# Side-chain choices in a minibinder against a DUF4158 domain-containing protein

The target, a DUF4158 domain-containing protein from Streptosporangiales: MDELVEHWTVLDDELELVAGKRGGTRLGFALPLKHYTRHGRFPRGRAEFPDEVVAFVARQMKVPAAEFDSYQWTGSTIEYHRTRIREHLGFRGCSAQDAEKLTA

The starting minibinder, 94 residues long: NEALELAKRLVEKDRRKLEKLIGLPGGRELVRYAAKIAIRRAQALEIIALEEAKSKEEEREVKREMKEIFKEIDRLKKEALKKAKKAEKARANQ

Modelled complex:
Amino acid sequence: MDELVEHWTVLDDELELVAGKRGGTRLGFALPLKHYTRHGRFPRGRAEFPDEVVAFVARQMKVPAAEFDSYQWTGSTIEYHRTRIREHLGFRGCSAQDAEKLTA
Amino acid sequence: NEALELAKRLVEKDRRKLEKLIGLPGGRELVRYAAKIAIRRAQALEIIALEEAKSKEEEREVKREMKEIFKEIDRLKKEALKKAKKAEKARANQ
Repeated sequence: MDELVEHWTVLDDELELVAGKRGGTRLGFALPLKHYTRHGRFPRGRAEFPDEVVAFVARQMKVPAAEFDSYQWTGSTIEYHRTRIREHLGFRGCSAQDAEKLTA
Repeated sequence: NEALELAKRLVEKDRRKLEKLIGLPGGRELVRYAAKIAIRRAQALEIIALEEAKSKEEEREVKREMKEIFKEIDRLKKEALKKAKKAEKARANQ
């Protein structure tokens, strides 16, 4: 539970990034965003996400967890998501993540 | 209710994290952002705690207890901001 909350809580600025997205695309944006934030690389596919992680994020997104199974791991949607994720993380300044590192 | 108990435990961790930020350069901004994260984590745990509730009475208890948790986080934020502002002024006067 502690690890799940620490790493997979969707933050306010991340909620803003998915505000216009629905169903599987909300999960398909949020889960890779959190994965990249934690691991410094994009996930290769659905198999890299434990079911409890998908369920936890899905509850926050108000989307059925099963909708993530429809997310396509090739094509223009995923490439657009990866571009947006890199832009968001590239413009992030000193923040609560940096504060967390300082107080760890 | 496991999620509710975790939410209660995390408040003490939040207090300690905020205290560490008070004296740092940009401590006010760091405190504000850390408090936002604490609130979001508590909100996520409230969703789970309500799902774990097995009765309407337990739902009411979760809502009541979570309200107190949000109030405590806000109190800790305000206290830490006051201290961080004081620390910032002290540095500016040197």

The site draws on three parts of the target: the N-terminal stretch from Met1 to Leu15, a helix bearing Phe56, Arg59 and Gln60, and the C-terminal stretch from Arg92 to Ala104. The binder faces them with its first two helices.

All structures and effects on binding here are computed, not measured. Each round makes one mutation in the running best binder, which at first is the starting design.

## Round 1: alanine 44 to tyrosine

Binder Ala44, on helix 2, rests against target Phe56 and Gln60. How does an aromatic ring fare here?

Result: The mutation is predicted to destabilize the complex greatly, and Ala44 stays. The binder can no longer be placed reliably, perhaps because tyrosine needs more room than a methyl group occupies.

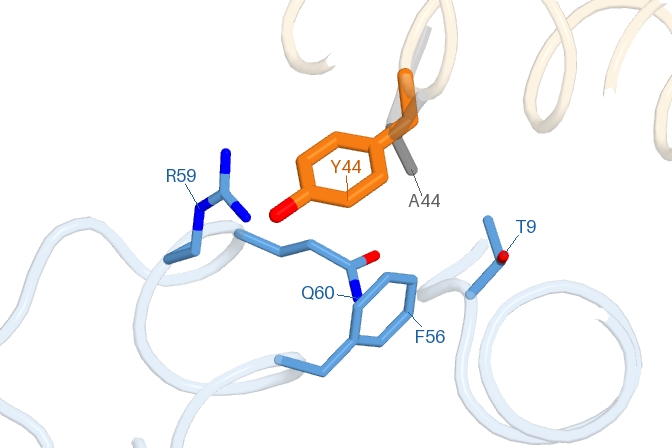
Alanine 44 (gray) to tyrosine (orange), with target Thr9, Phe56, Arg59 and Gln60 in blue. These views use one predicted model apiece and draw its polar contacts as dashes; the text follows the consensus of the predictions, so the two can differ.

## Round 2: alanine 44 to tryptophan

What if the same alanine, beside target Phe56 and Gln60, gives way to tryptophan's broader ring system?

Result: This too is computed to be highly unfavorable and is dropped. No trustworthy binding arrangement emerges, which again suggests crowding.

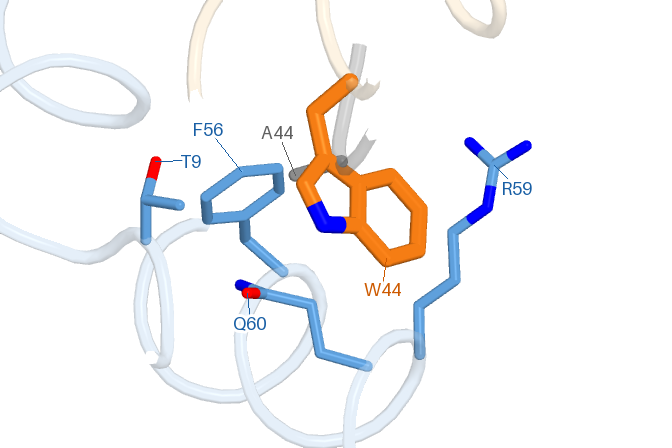
Alanine 44 to tryptophan, with target Thr9, Phe56, Arg59 and Gln60.

## Round 3: arginine 40 to threonine

Binder Arg40, on helix 2, lies along target Leu11, Asp12 and Leu15 and hydrogen-bonds to the target's Gln60 and Val10 backbone. What does a short polar residue do in its place?

Result: Predicted binding is sharply reduced, so Arg40 remains. The binder's position becomes uncertain. Threonine probably cannot bridge two parts of the target as arginine does.

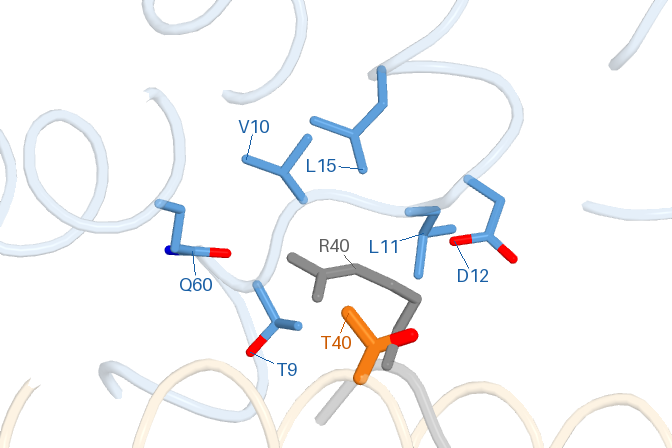
Arginine 40 to threonine, with target Val10, Leu11, Asp12, Leu15 and Gln60.

## Round 4: glutamate 51 to glycine

Binder Glu51, on helix 2, leans on target Arg59 and forms a salt bridge with it. What follows from removing the side chain?

Result: Glycine is strongly disfavored by the calculation and is discarded. No dependable complex is found. The lost charge pairing and glycine's tendency to loosen helices may both contribute.

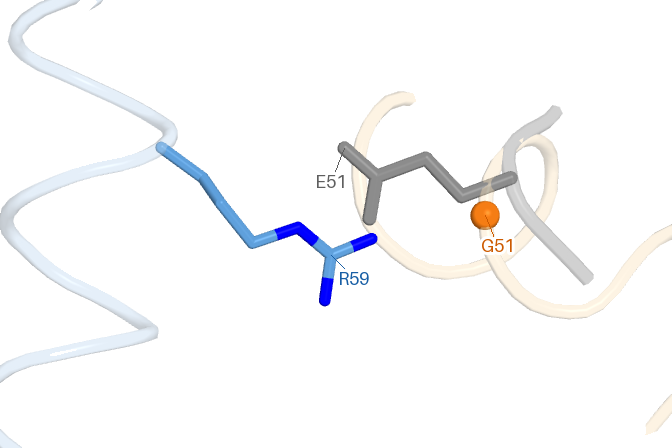
Glutamate 51 to glycine, with target Arg59.

## Round 5: lysine 13 to leucine

Binder Lys13, on helix 1, has no lasting contact with the target. Does a hydrophobic replacement make a difference?

Result: Predicted binding is essentially unchanged, and Lys13 stays. Leucine finds no steady partner either, which likely explains the indifference.

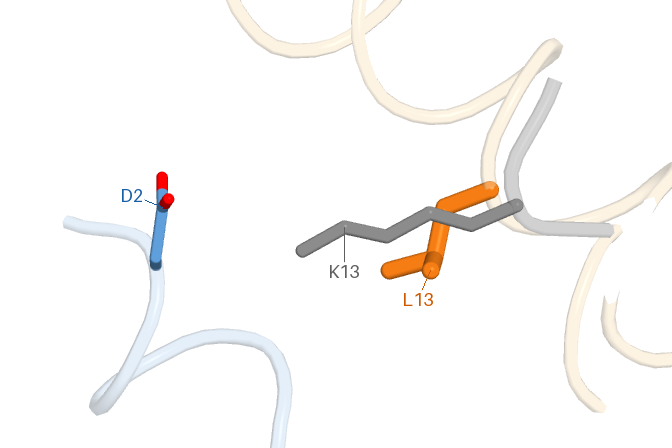
Lysine 13 to leucine, with target Asp2.

## Round 6: lysine 17 to tyrosine

Binder Lys17, on helix 1, only grazes target Glu100 and Thr103. How does tyrosine compare?

Result: The mutation is expected to hurt and is set aside. The binding geometry is too uncertain to show why, though a rigid ring may fit less easily than a flexible chain.

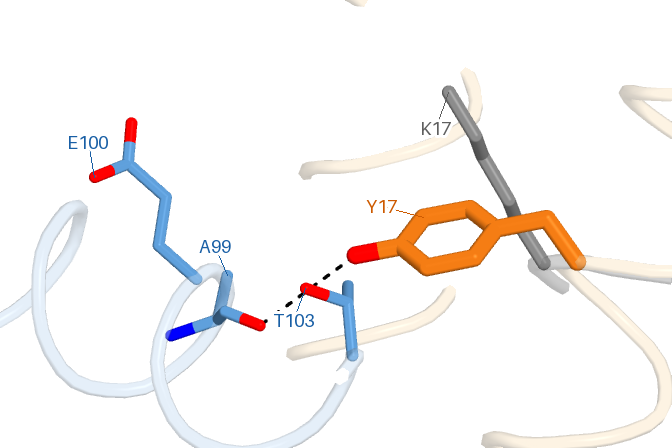
Lysine 17 to tyrosine, with target Ala99, Glu100 and Thr103.

## Round 7: leucine 6 to valine

Binder Leu6, on helix 1, sits against target Met1 and Asp2. What is the effect of a shorter hydrophobic side chain?

Result: Valine is predicted to stabilize the complex and joins the running best. It touches target Met1 but not Asp2, and binder Arg40 loses contact with target Leu11. Less nonpolar bulk beside the aspartate may be useful, but the contacts offer no clear explanation.

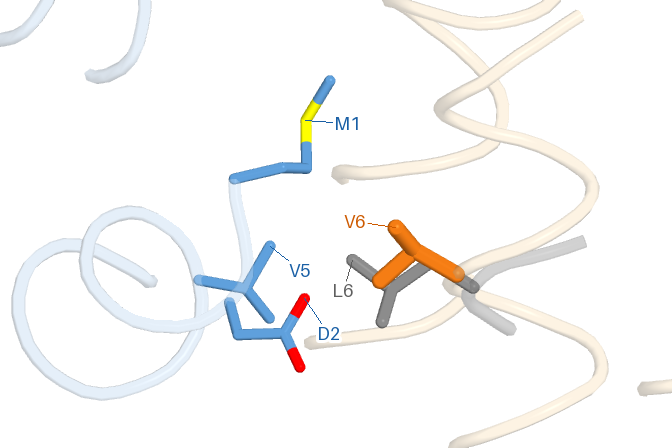
Leucine 6 to valine, with target Met1, Asp2 and Val5.

## Round 8: lysine 17 to glutamine

In the running best, binder Lys17 rests on target Thr103. What happens with a flexible but uncharged side chain?

Result: The mutation is computed to be about neutral and is not kept. Gln17 has no steady target contact, while binder Tyr33 gains one with target Glu100. Lysine's charge seems dispensable, so tyrosine's earlier penalty more likely reflects shape.

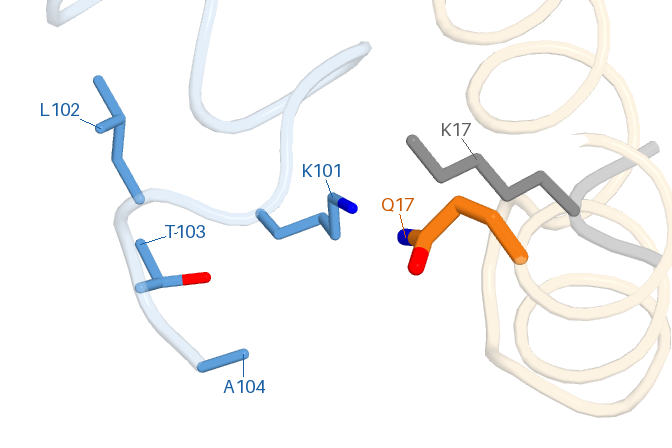
Lysine 17 to glutamine, with target Lys101, Leu102, Thr103 and Ala104.

## Round 9: leucine 30 to lysine

Binder Leu30, on helix 2, makes no consistent target contact in the running best. Does a positive charge here matter?

Result: Predicted binding hardly moves, and Leu30 remains. Binder Arg40 regains target Leu11, but Lys30 engages nothing steadily and can presumably keep its charge in water.

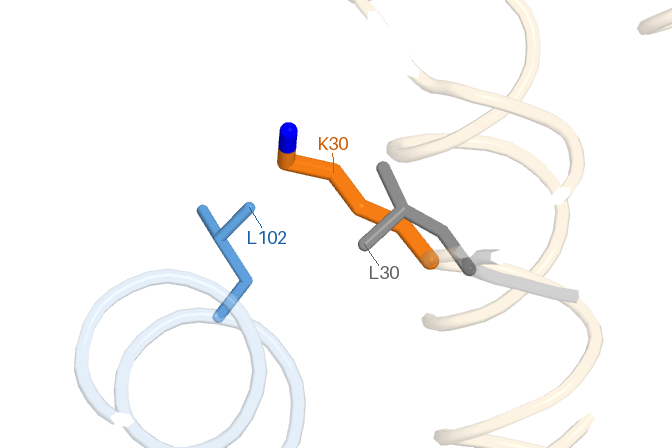
Leucine 30 to lysine, with target Leu102.

## Round 10: glutamate 2 to aspartate

Binder Glu2, at the start of helix 1, touches target Met1. What comes of putting the same charge on a shorter chain?

Result: The calculation shows no real preference, so Glu2 stays. The aspartate lets go of target Met1, while binder Ile48 picks up target Arg59. The contact from position 2 appears to count for little.

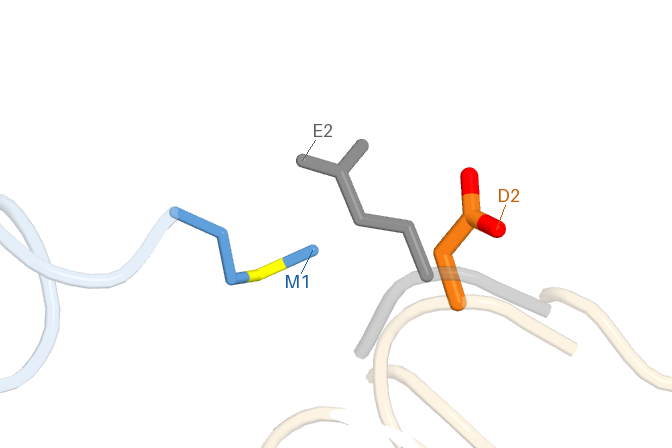
Glutamate 2 to aspartate, with target Met1.

## Round 11: isoleucine 47 to leucine

Binder Ile47, on helix 2, lies against target Arg59. How does moving the side chain's branch point affect the complex?

Result: Predicted binding is improved, and Leu47 is carried forward with Val6. It still meets target Arg59, as binder Ile48 now does too. Leucine's greater helix propensity, or a better fit along the arginine's nonpolar stem, may be responsible.

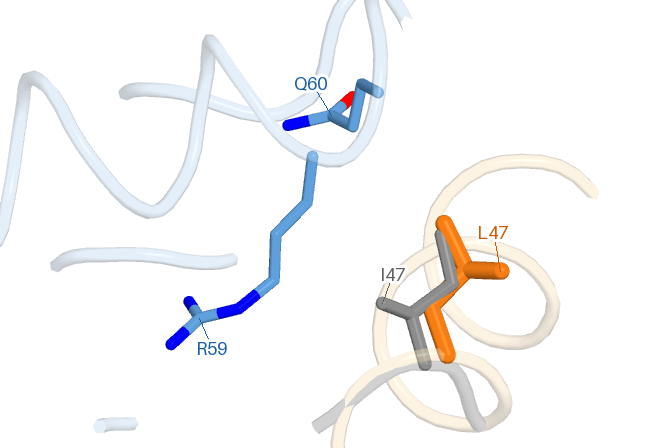
Isoleucine 47 to leucine, with target Arg59 and Gln60.

## Round 12: arginine 41 to histidine

Binder Arg41, on helix 2, contacts target Val5 and Thr9 and hydrogen-bonds to the backbone of target Glu6. How does histidine serve here?

Result: It is computed to be unfavorable, and Arg41 stays. His41 keeps target Val5 and Thr9, and binder Arg40 adds target Thr9 and Leu11. The backbone hydrogen bond is gone, however, and the extra packing apparently does not compensate.

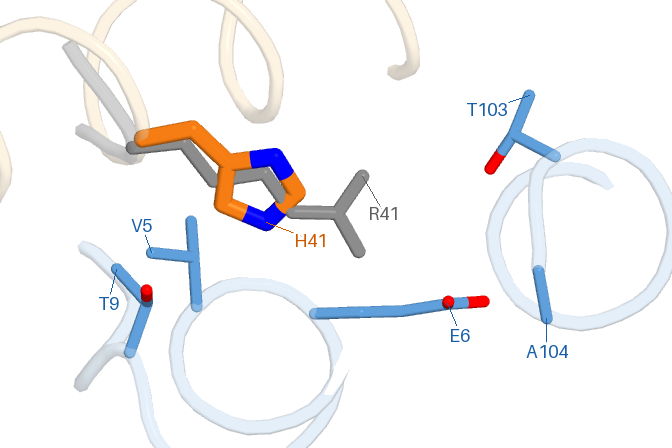
Arginine 41 to histidine, with target Val5, Glu6, Thr9, Thr103 and Ala104.

## Round 13: lysine 36 to histidine

Binder Lys36, on helix 2, just brushes target Asp12. What does a compact polar ring do there?

Result: Histidine is expected to hurt severely and is dropped. It touches and hydrogen-bonds to target Asp12. Binder Arg40 gains a salt bridge to that aspartate but stops packing against it and target Leu15. Binder Arg41 adds packing with target Glu6, and target Met1 trades binder Ala3 for Ile48. The disturbance to Arg40 may outweigh the new contacts.

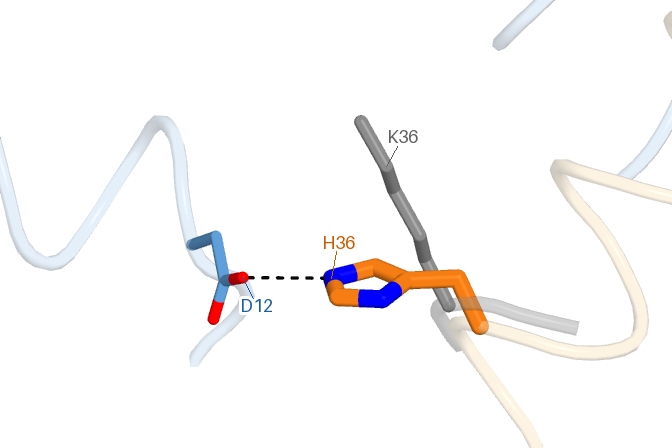
Lysine 36 to histidine, with target Asp12.

## Round 14: arginine 41 to isoleucine

Binder Arg41 combines packing against target Val5 and Thr9 with a bond to the target's Glu6 backbone. What about a purely hydrophobic substitute?

Result: Predicted binding is greatly reduced, and Arg41 again stays. Ile41 keeps the packing without the hydrogen bond. Binder Lys13 and Lys17 form salt bridges with target Glu6, binder Arg40 exchanges target Asp12 for Thr9, and binder Ala3 and Ala44 lose target Met1 and Gln60, respectively. Arginine's long polar reach probably helps seat the whole binder.

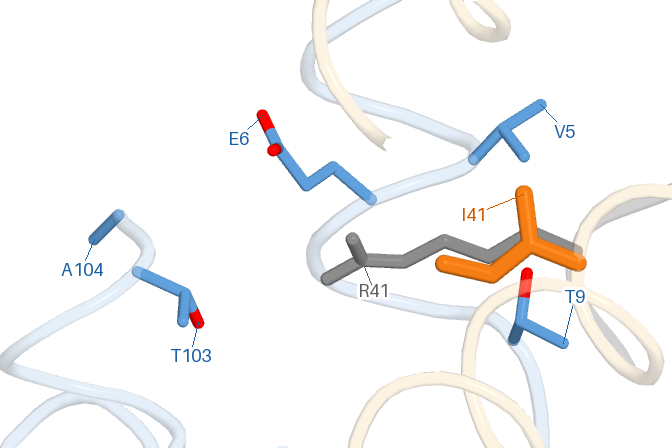
Arginine 41 to isoleucine, with target Val5, Glu6, Thr9, Thr103 and Ala104.

## Round 15: isoleucine 48 to valine

Binder Ile48, on helix 2, meets target Phe56 and Arg59. What does trimming one carbon do?

Result: Valine is favored by the calculation and joins Val6 and Leu47 in the running best. It holds both contacts, while binder Leu47 gains target Gln60 and binder Ala3 loses target Met1. The smaller side chain may let the helices settle together more snugly.

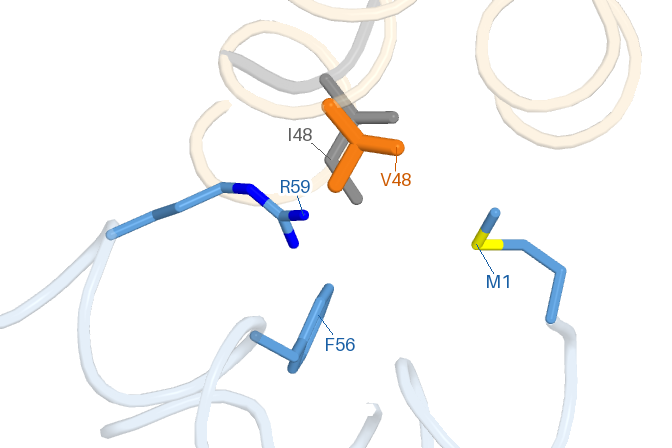
Isoleucine 48 to valine, with target Met1, Phe56 and Arg59.

## Round 16: lysine 36 to arginine

Binder Lys36 still only skims target Asp12. How does another long, positive side chain compare?

Result: Predicted binding is about the same, so Lys36 remains. Arginine's contact is equally faint, and binder Leu21 loses target Leu102. Unlike histidine, arginine leaves binder Arg40's contacts intact, which may be why it is tolerated.

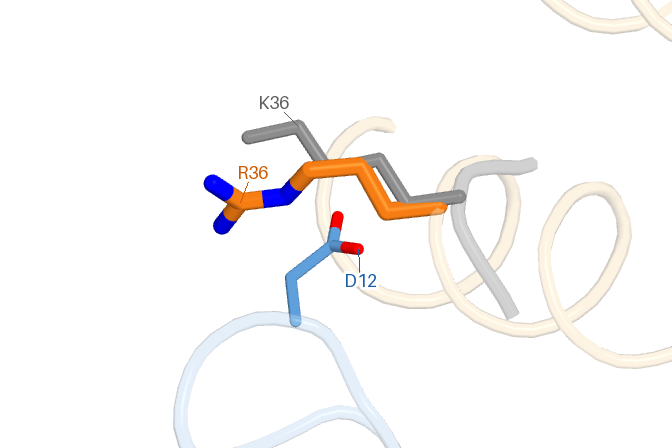
Lysine 36 to arginine, with target Asp12.

## Round 17: alanine 44 to isoleucine

Binder Ala44 continues to face target Phe56 and Gln60. How does a branched side chain, smaller than the aromatic ones, fare?

Result: It is predicted to destabilize the complex markedly and is discarded. Ile44 keeps both contacts and binder Val6 gains target Asp2, but binder Arg40 loses its packing with target Asp12 and Leu15 and its hydrogen bond to Gln60. Added bulk likely displaces this arginine, one helical turn away.

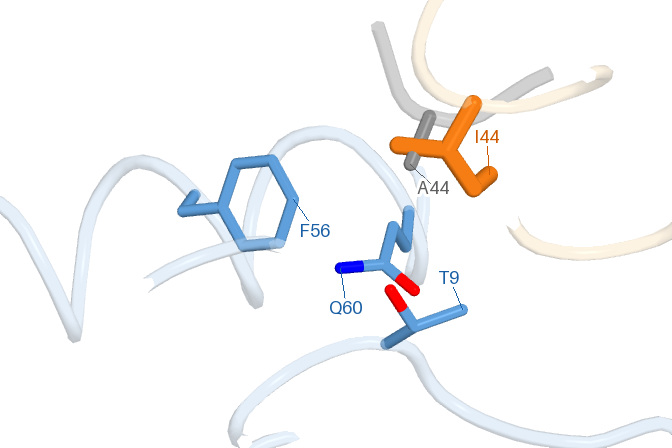
Alanine 44 to isoleucine, with target Thr9, Phe56 and Gln60.

## Round 18: alanine 3 to isoleucine

Binder Ala3, on helix 1, scarcely reaches target Met1. What does a larger hydrophobic group bring?

Result: Predicted binding is effectively unchanged, and Ala3 stays. Ile3 meets target Met1 as binder Glu2 leaves it, and binder Leu10 gains target Val5. This looks like an even trade at the edge of the site.

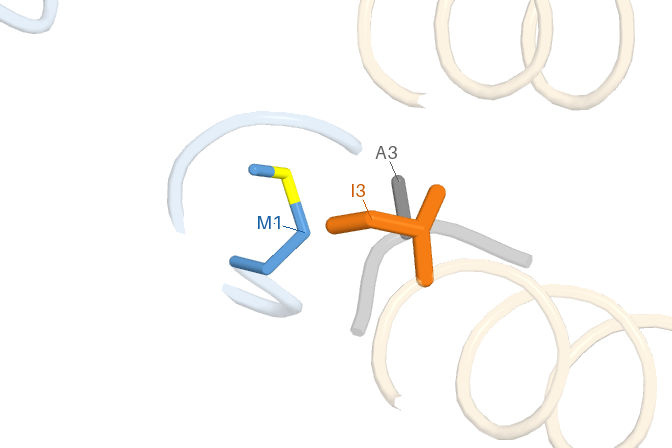
Alanine 3 to isoleucine, with target Met1.

## The overall best design

The best design combines leucine 6 to valine, isoleucine 47 to leucine and isoleucine 48 to valine. Its predicted binding is greatly improved over the start, and its interface is modelled with confidence.

Its sequence: NEALEVAKRLVEKDRRKLEKLIGLPGGRELVRYAAKIAIRRAQALELVALEEAKSKEEEREVKREMKEIFKEIDRLKKEALKKAKKAEKARANQ

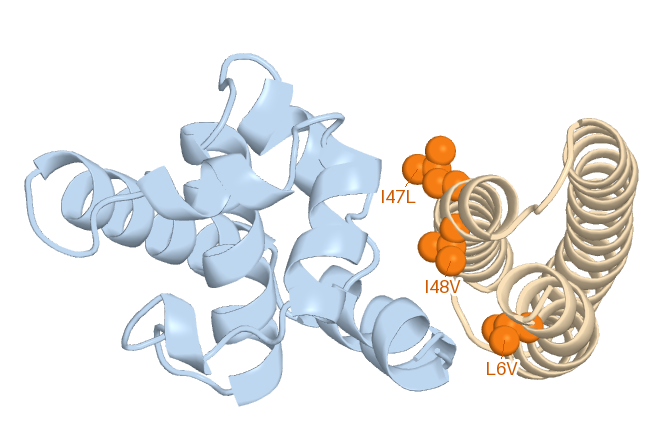
The whole final complex, with the target in pale blue, the binder in pale orange and the side chains that differ from the start as orange spheres.

## What this target wants from a binder

The predictions favor an interface carried by binder helix 2, with three charged anchors. Arg40 spans the target's Val10 backbone, Asp12, Leu15 and Gln60. Arg41 lies against target Val5 and Thr9 and bonds to the target backbone, at Glu6 in earlier models and Thr103 in the final one. Glu51 pairs with target Arg59.

Around these anchors, the calculation prefers modest hydrophobic side chains on the binder. Ala44, Leu47 and Val48 cover the target's Phe56, Arg59 and Gln60 patch, and Val6 sits beside target Met1. A long, positive lysine or arginine suits binder position 36, while the substitutions tried at 2, 3, 13 and 30 make little predicted difference.

The predictions argue against enlarging binder Ala44, shortening the charged anchors, or placing histidine at 36 or tyrosine at 17. They favor keeping the anchors well seated over adding contacts around them.